# A nanobody against a bacterial YchJ-like protein

## The starting design

The starting design is a 122-residue nanobody directed at a bacterial YchJ-like middle NTF2-like domain-containing protein. All structures and outcomes here are model predictions, untested by experiment.

Target sequence: MRTASTAERLMRSRFSAFAVHDAAYLLRSWHPSTRPEEIDFDPRLRWTRLEILGTTDGTPFHTEGTVEFRAHYTVRGEEGSQHENSRFARVDGAWVYVDAME

Starting nanobody: EVQLQASGGGFVQPGGSLRLSCAASGATSNVIAMGWFRQAPGKEREFVSAITADRIPTHYYADSVKGRFTISRDNSKNTVYLQMNSLRAEDTATYYCAWRFLVGAGDEPSYWGQGTQVTVSS

The predicted pose of the binder on its target:
């Protein structure tokens, strides 16, 4: 029922959804203009840790925000990470992921 | 309907401290966040701090106040506080509390208090 109250909380919930392959959650928390038709998970990739590096805006009193993060993973025992500064916005009152800035 | 009463403003010397309070009356069961904004004469209202209404809250601060101001809440009193330490002249403003609620089909209106004046001057 309740949606994430901040962009950072949404980012953390989406990381968990990636880790458990919850495609439905990822799609409904994706901005309609950037949402993919489907999500393909690599079954050999395991997301292990999310590191929040910074945020701008994204508070309960804002309608836009960014979350910069490093998401850690393993593939066949080798470690890797993905760095992204992601944009978030409210659509009908709910925070959703928009896209990557860089 | 929710009514907000902000208090705790006053005159203080640079380096001093003040604690603002904002008590809500009325229906508060669907609150999602509480926060503080401020407006100095001739300037736009700016965000100061916010706290989420979750069981484990998240605290937010504008860069200009980070490390000096602390937001907190007392759910039993329906009150949010802003502890302001190491006050500077540039903190002089009318401070407004805001509470944000979830109502109906995802509508999240904000309610605002009347404001309380903080003046930092030697």
């Amino acid at each position: 029922m309740r949606t994430a109250s901040t962009a950072e909380r949404l980012m953390r919930s989406r990381f968990s959804a990636f880790a458990v392959h919850d495609a439905a959650y990822l799609l409904r928390s994706w901005h309609p203009s950037t949402r993919p038709e489907e999500i393909d998970f690599d079954p050999r990739l395991r997301w292990t840790r999310l590191e929040i590096l910074g945020t701008t805006d994204g508070t309960p009193f804002h309608t836009e925000g960014t979350v910069e993060f490093r998401a850690h993973y393993t593939v066949r025992g080798e470690e890797g990470s993905q760095h992204e500064n992601s944009r978030f916005a409210r659509v009908d009152g709910a925070w959703v992921y928009v896209d990557a800035m860089e | 309907e929710v009514q907000l009463q902000a208090s705790g403003g006053g005159f203080v010397q640079p380096g001093g401290s003040l604690r603002l309070s904002c008590a809500a009356s009325g229906a508060t069961s669907n609150v999602i966040a509480m926060g503080w904004f401020r407006q100095a004469p001739g300037k736009e209202r700016e965000f100061v701090s916010a706290i989420t209404a979750d069981r484990i809250p998240t605290h937010y601060y504008a860069d200009s106040v980070k490390g000096r101001f602390t937001i907190s809440r007392d759910n039993s009193k329906n009150t949010v506080y802003l502890q302001m330490n190491s006050l500077r002249a540039e903190d002089t403003a009318t401070y407004y509390c805001a509470w944000r609620f979830l109502v109906g089909a995802g509508d999240e209106p904000s309610y605002w208090g009347q404001g309380t004046q903080v003046t930092v001057s030697s």

Numbering is sequential along each chain, and residues belong to the nanobody unless assigned to the target.

The nanobody gathers around a target loop running from Thr59 to His62. Ala33, Phe37, Ala50, Ala98 and Arg100 surround target Phe61, and Arg100 also hydrogen-bonds to the backbone of target Pro60. Beside this, the binding loop CDR2 meets a target helix, where Asp54 forms a salt bridge with target Arg9. Framework Tyr60 hydrogen-bonds to target Thr6, while Glu108 in CDR3 pairs with target Arg90.

## CDR2 at the target helix

Round 1 puts leucine in place of Thr58, and predicted affinity turns out much higher. Threonine offers target Arg9 a hydrogen bond; leucine instead lies against both Glu8 and Arg9 of the target. Charged side chains have nonpolar stems, and covering these is probably worth more than an exposed hydrogen bond. This variant becomes the running best.

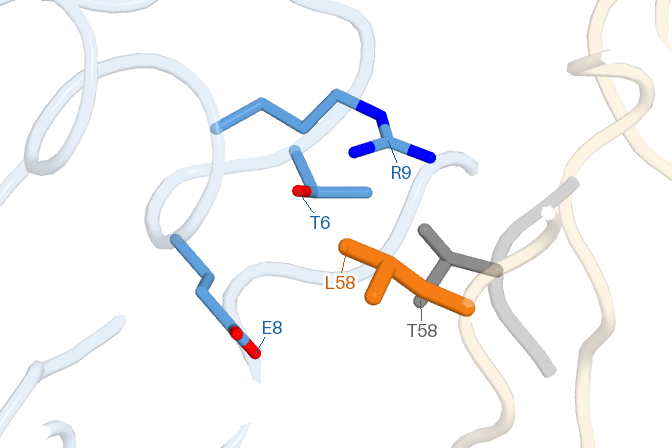
Leucine in place of Thr58 beside target Thr6, Glu8 and Arg9, with the old side chain gray, the new one orange and target residues blue. Dashes in these pictures mark polar contacts in a single prediction; only those that persist from model to model count as bonds in the text.

## Around the target loop and its flanks

Round 2 puts tryptophan in place of Leu102 and asparagine in place of Ser110, and the computed strength of binding grows. The old residues only graze the target, whereas Trp102 rests against target Arg2 and Asn110 against target Phe61. Asp107 also takes over from Glu108 in pairing with target Arg90. An indole ring suits arginine's flat, charged end, but either replacement could supply the gain. Both are carried forward.

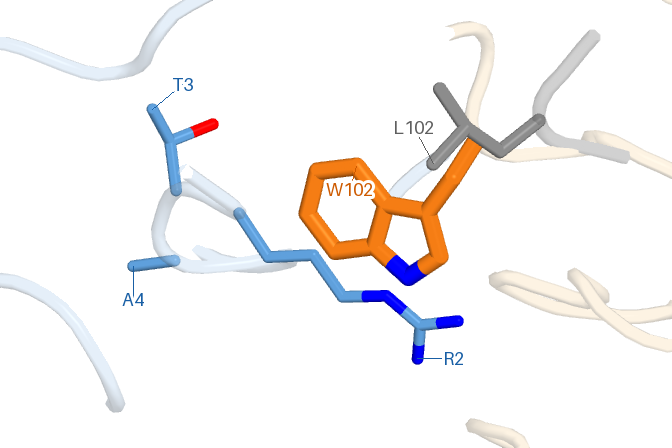
Tryptophan in place of Leu102, with target Arg2, Thr3 and Ala4.

Round 3 tries phenylalanine in place of Met34, which is predicted to reduce binding. Both residues only brush target Phe61, but the Asp107 salt bridge disappears, as does contact between Tyr60 and target Pro60. This position usually faces a nanobody's core, so a rigid ring may shift its neighbors. Methionine stays.

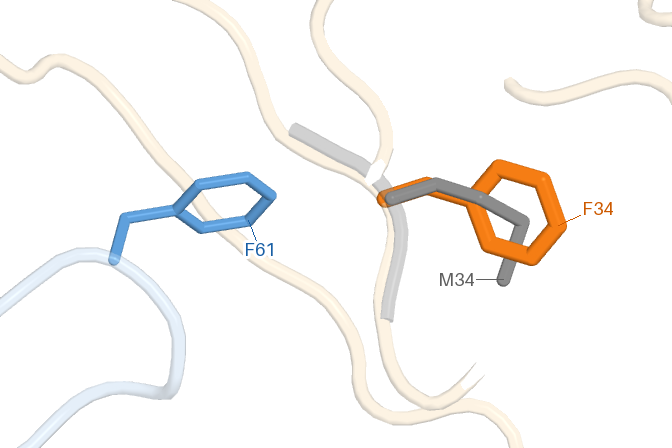
Phenylalanine in place of Met34, with target Phe61.

Round 4 combines aspartate in place of Ser29, threonine in place of Ala50, glutamate in place of Ile56 and tyrosine in place of Pro109. Predicted binding moves upward. Thr50 keeps alanine's contact with target Phe61 and extends to target Thr59. Position 56 bonds to target Arg9 through its backbone as before, and positions 29 and 109 make no lasting target contact.

Elsewhere, Ile32 reaches target Pro60, Tyr60 hydrogen-bonds to target Glu8, and Glu108 recovers target Arg90. Ala33 leaves target Phe61, and the contacts lost in round 3 go here too, so their loss is tolerable. No replacement can be credited alone, and all four enter the running best.

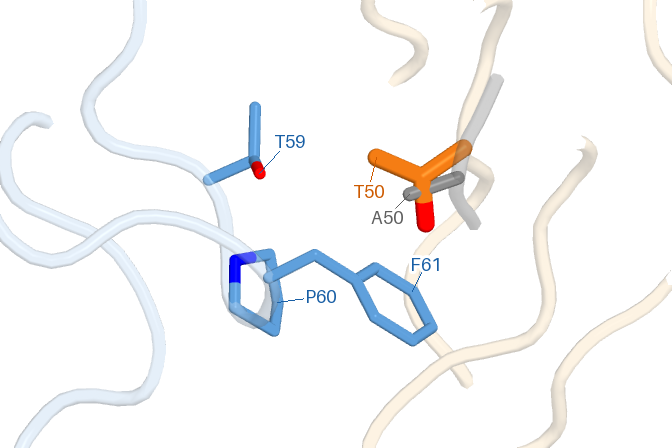
Threonine in place of Ala50, with target Thr59, Pro60 and Phe61.

Round 5 introduces asparagine in place of Ile32, glutamate in place of both Asp54 and Arg100, and tyrosine in place of Glu108. The variant is expected to bind far less strongly than the running best and is set aside. Glu54 keeps its salt bridge and bonds to target Ser5. Glu100 replaces a like-charge encounter with target Arg90 by a salt bridge, while Tyr108 trades its own salt bridge for nonpolar contact and a bond to target Thr3.

However, Asn32 only skims target Pro60, and position 100 loses its hydrogen bond to that residue's backbone, which glutamate cannot donate. These losses may outweigh the new polar contacts.

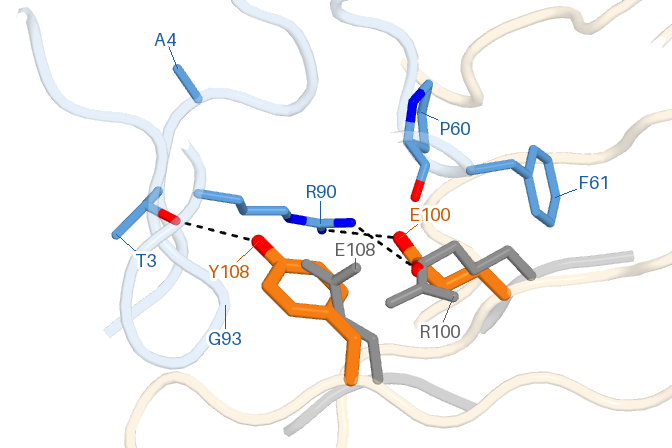
Glutamate in place of Arg100 and tyrosine in place of Glu108, with target Thr3, Ala4, Pro60, Phe61, Arg90 and Gly93.

## CDR1 and the neighboring contacts

In round 6, tyrosine in place of Val31 and isoleucine in place of Leu58 make the nanobody a poorer predicted binder. Tyr31 loses valine's faint contact with target Arg2. Ile58 still covers target Glu8 and Arg9, but Tyr60 no longer bonds to that glutamate. Isoleucine's earlier branching may fit less well, although Tyr31 could equally be responsible. Neither is kept.

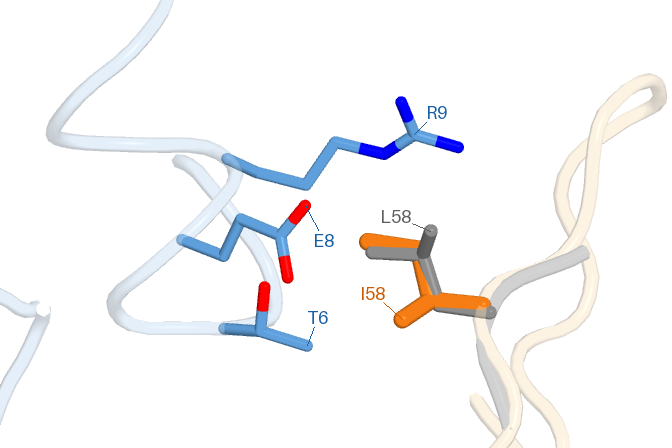
Isoleucine in place of Leu58, with target Thr6, Glu8 and Arg9.

Round 7 puts aspartate in place of Ala33, and modelled affinity turns out much lower. Alanine sits against target Pro60, whereas the variant cannot be placed reliably on the target. The likely cost is burying a charge against a nonpolar ring. Alanine remains.

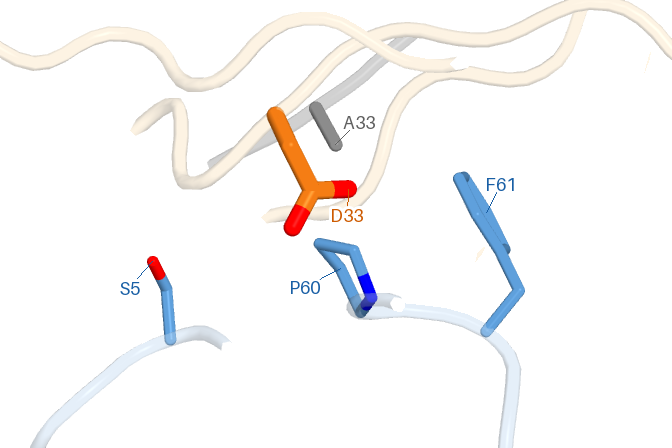
Aspartate in place of Ala33, with target Ser5, Pro60 and Phe61.

Round 8 brings leucine in place of Ile32, isoleucine in place of Gly35, aspartate in place of Leu58 and tyrosine in place of Asn110. Predicted binding strength shrinks sharply, and no dependable complex emerges. The original residues adjoin target Pro60, Phe61 and the helix, so crowding at the loop and added charge at the helix are both plausible causes. The running best stands.

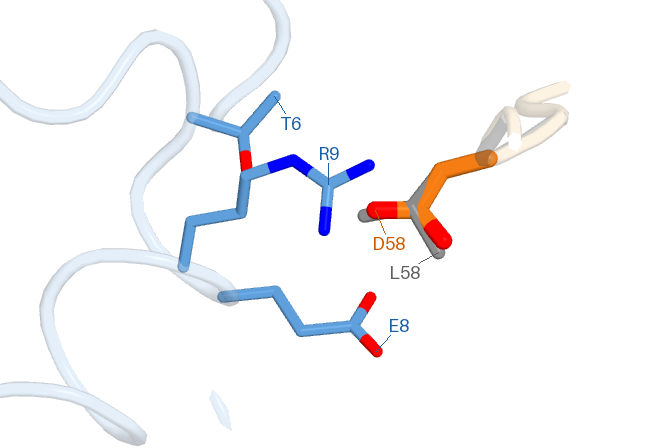
Aspartate in place of Leu58, laid onto the earlier design's pose, with target Thr6, Glu8 and Arg9.

## Between the helix and the loop

Round 9 tests threonine in place of Pro57 with phenylalanine in place of Asn110, a pair predicted to reduce binding greatly. Position 57 remains marginal to target Arg9, but Phe110 loses asparagine's contact with target Phe61: an aromatic side chain does not guarantee stacking. New contacts from Ala33 to target Phe61 and Asp54 to target Ser5 evidently do not compensate. Both replacements are dropped.

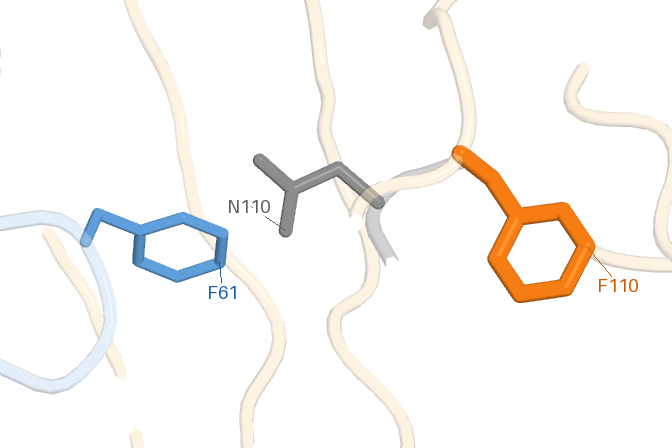
Phenylalanine in place of Asn110, with target Phe61.

Round 10 combines tyrosine in place of Met34, isoleucine in place of Thr50, glutamate in place of Leu58 and glutamine in place of Glu108. Computed binding moves steeply downward, so none is retained. Positions 34 and 50 keep similar contacts. Glu58 pairs with target Arg9 but also approaches the like charge of target Glu8, and neutral Gln108 gives up the salt bridge to target Arg90. Tyr60 loses its bonds to target Thr6 and Glu8, suggesting a disturbed fit beside the helix.

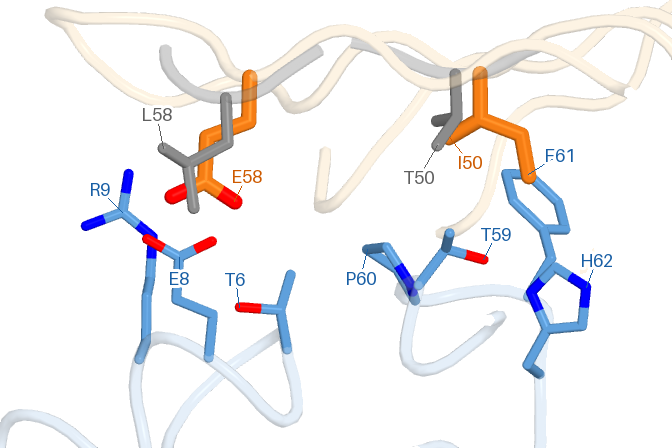
Isoleucine in place of Thr50 and glutamate in place of Leu58, with target Thr6, Glu8, Arg9 and Thr59 through His62.

In round 11, the variant with leucine in place of Pro57 is expected to bind less strongly than the running best. Proline only grazes target Arg9, and leucine makes no sustained contact. So small a difference explains little; proline may instead help by restraining the CDR2 backbone. It is retained.

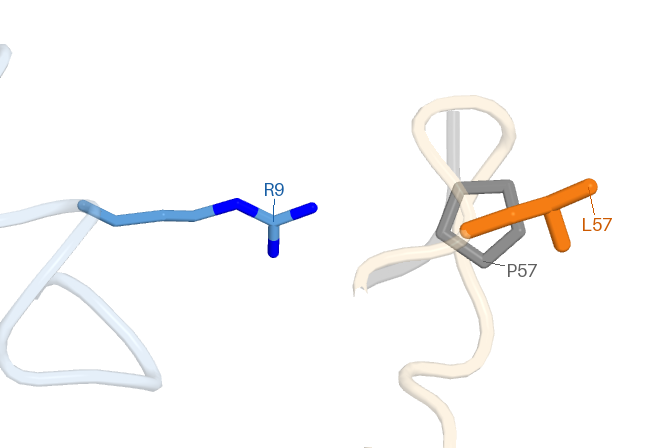
Leucine in place of Pro57, with target Arg9.

In round 12, glutamine in place of Thr50 and aspartate in place of Leu58 make a much poorer predicted binder. Gln50 hydrogen-bonds to target Thr59 and Asp58 pairs with target Arg9, each at the expense of nonpolar contact. Ile32 also leaves target Pro60, Phe47 leaves target His62, and Tyr60 loses its bond to target Thr6. The polar gains probably fail to repay the lost fit, and the variant is discarded.

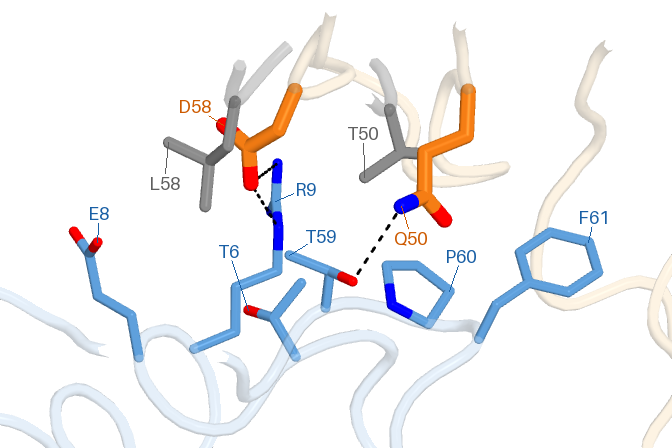
Glutamine in place of Thr50 and aspartate in place of Leu58, with target Thr6, Glu8, Arg9 and Thr59 through Phe61.

Round 13 puts arginine in place of Gly35, and predicted affinity turns out far lower. Glycine lies just within reach of target Phe61; with arginine, no trustworthy binding arrangement is found. Together with round 8, this suggests that the target's ring needs the space glycine leaves. Glycine stays.

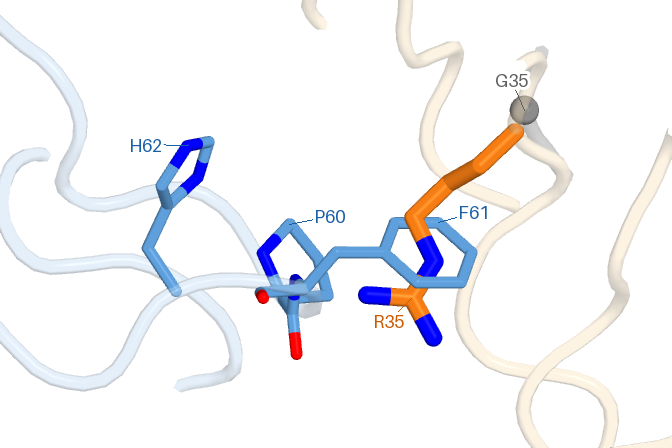
Arginine in place of Gly35, laid onto the earlier design's pose, with target Pro60, Phe61 and His62.

Round 14 tries tryptophan in place of Pro57, and the modelled strength of binding shrinks. The ring finds no lasting partner, and neighboring Glu56 loses its backbone hydrogen bond to target Arg9. This again fits a role for proline in shaping CDR2, and the running best is unchanged.

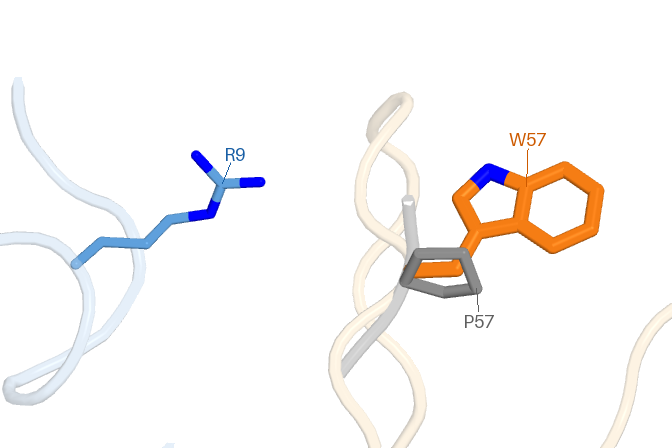
Tryptophan in place of Pro57, with target Arg9.

Round 15 puts glycine in place of Ala33, alanine in place of Thr50, threonine in place of Leu58 and leucine in place of Trp102. The predicted effect is to reduce binding greatly. Every side chain is smaller, and contact recedes from target Pro60, Thr59, Glu8 and Arg2, respectively. Hydrogen bonds from Thr52 and Thr58 to target Arg9 apparently cannot make up for it. Three replacements restore starting residues, so the result agrees with the earlier gains, and none is adopted.

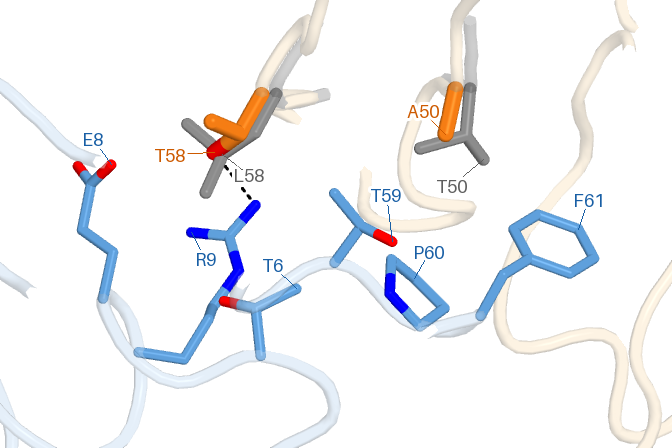
Alanine in place of Thr50 and threonine in place of Leu58, with target Thr6, Glu8, Arg9 and Thr59 through Phe61.

Round 16 pairs leucine in place of Asp54 with glutamine in place of Asn110. Predicted binding moves sharply downward, and the complex can no longer be modelled with confidence. Leucine cannot form aspartate's salt bridge with target Arg9, a plausible cause, although the longer glutamine may also fit poorly beside target Phe61. Neither is kept.

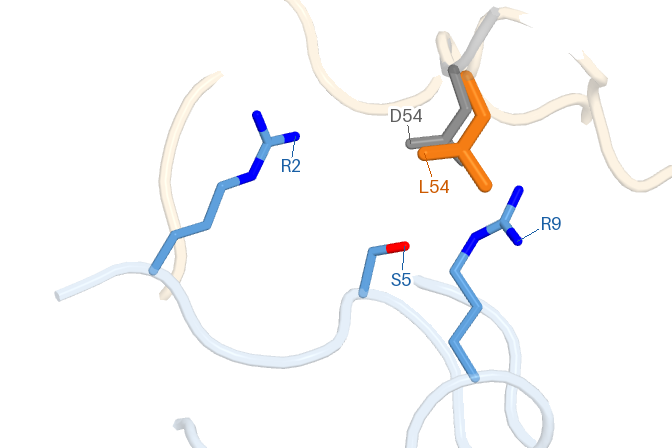
Leucine in place of Asp54, laid onto the earlier design's pose, with target Arg2, Ser5 and Arg9.

## The resulting interface

The best design overall comes from round 4 and carries Asp29, Thr50, Glu56, Leu58, Trp102, Tyr109 and Asn110. Its interface is confidently modelled, and it is predicted to bind far better than the starting design.

Final nanobody: EVQLQASGGGFVQPGGSLRLSCAASGATDNVIAMGWFRQAPGKEREFVSTITADREPLHYYADSVKGRFTISRDNSKNTVYLQMNSLRAEDTATYYCAWRFWVGAGDEYNYWGQGTQVTVSS

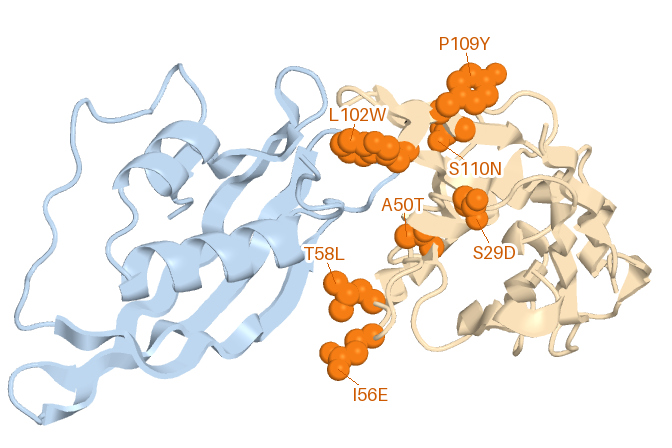
The whole final complex, with the target pale blue, the nanobody pale orange and side chains that differ from the start as orange spheres.

The predictions favor a close, largely nonpolar fit around target Pro60 and Phe61, provided by Ile32, Ala33, Phe37, Thr50 and Ala98, with Gly35 leaving room. Arg100 adds a donor for the target backbone, and Asn110 a compact contact with the ring.

At the target helix, they favor leucine at 58 across Glu8 and Arg9, the clearest single gain, alongside an acid at 54 and proline at 57. Tyr60 bonds to target Thr6 and Glu8. On the flanks, the preferred design has an aromatic at 102 for target Arg2 and an acid at 108 for target Arg90, though neither is tested alone.

The predictions argue against charge at 33, bulk at 35, aromatics at 34 and replacing Pro57. They also disfavor every variant that trades the nonpolar contact at 58 for a hydrogen bond or salt bridge.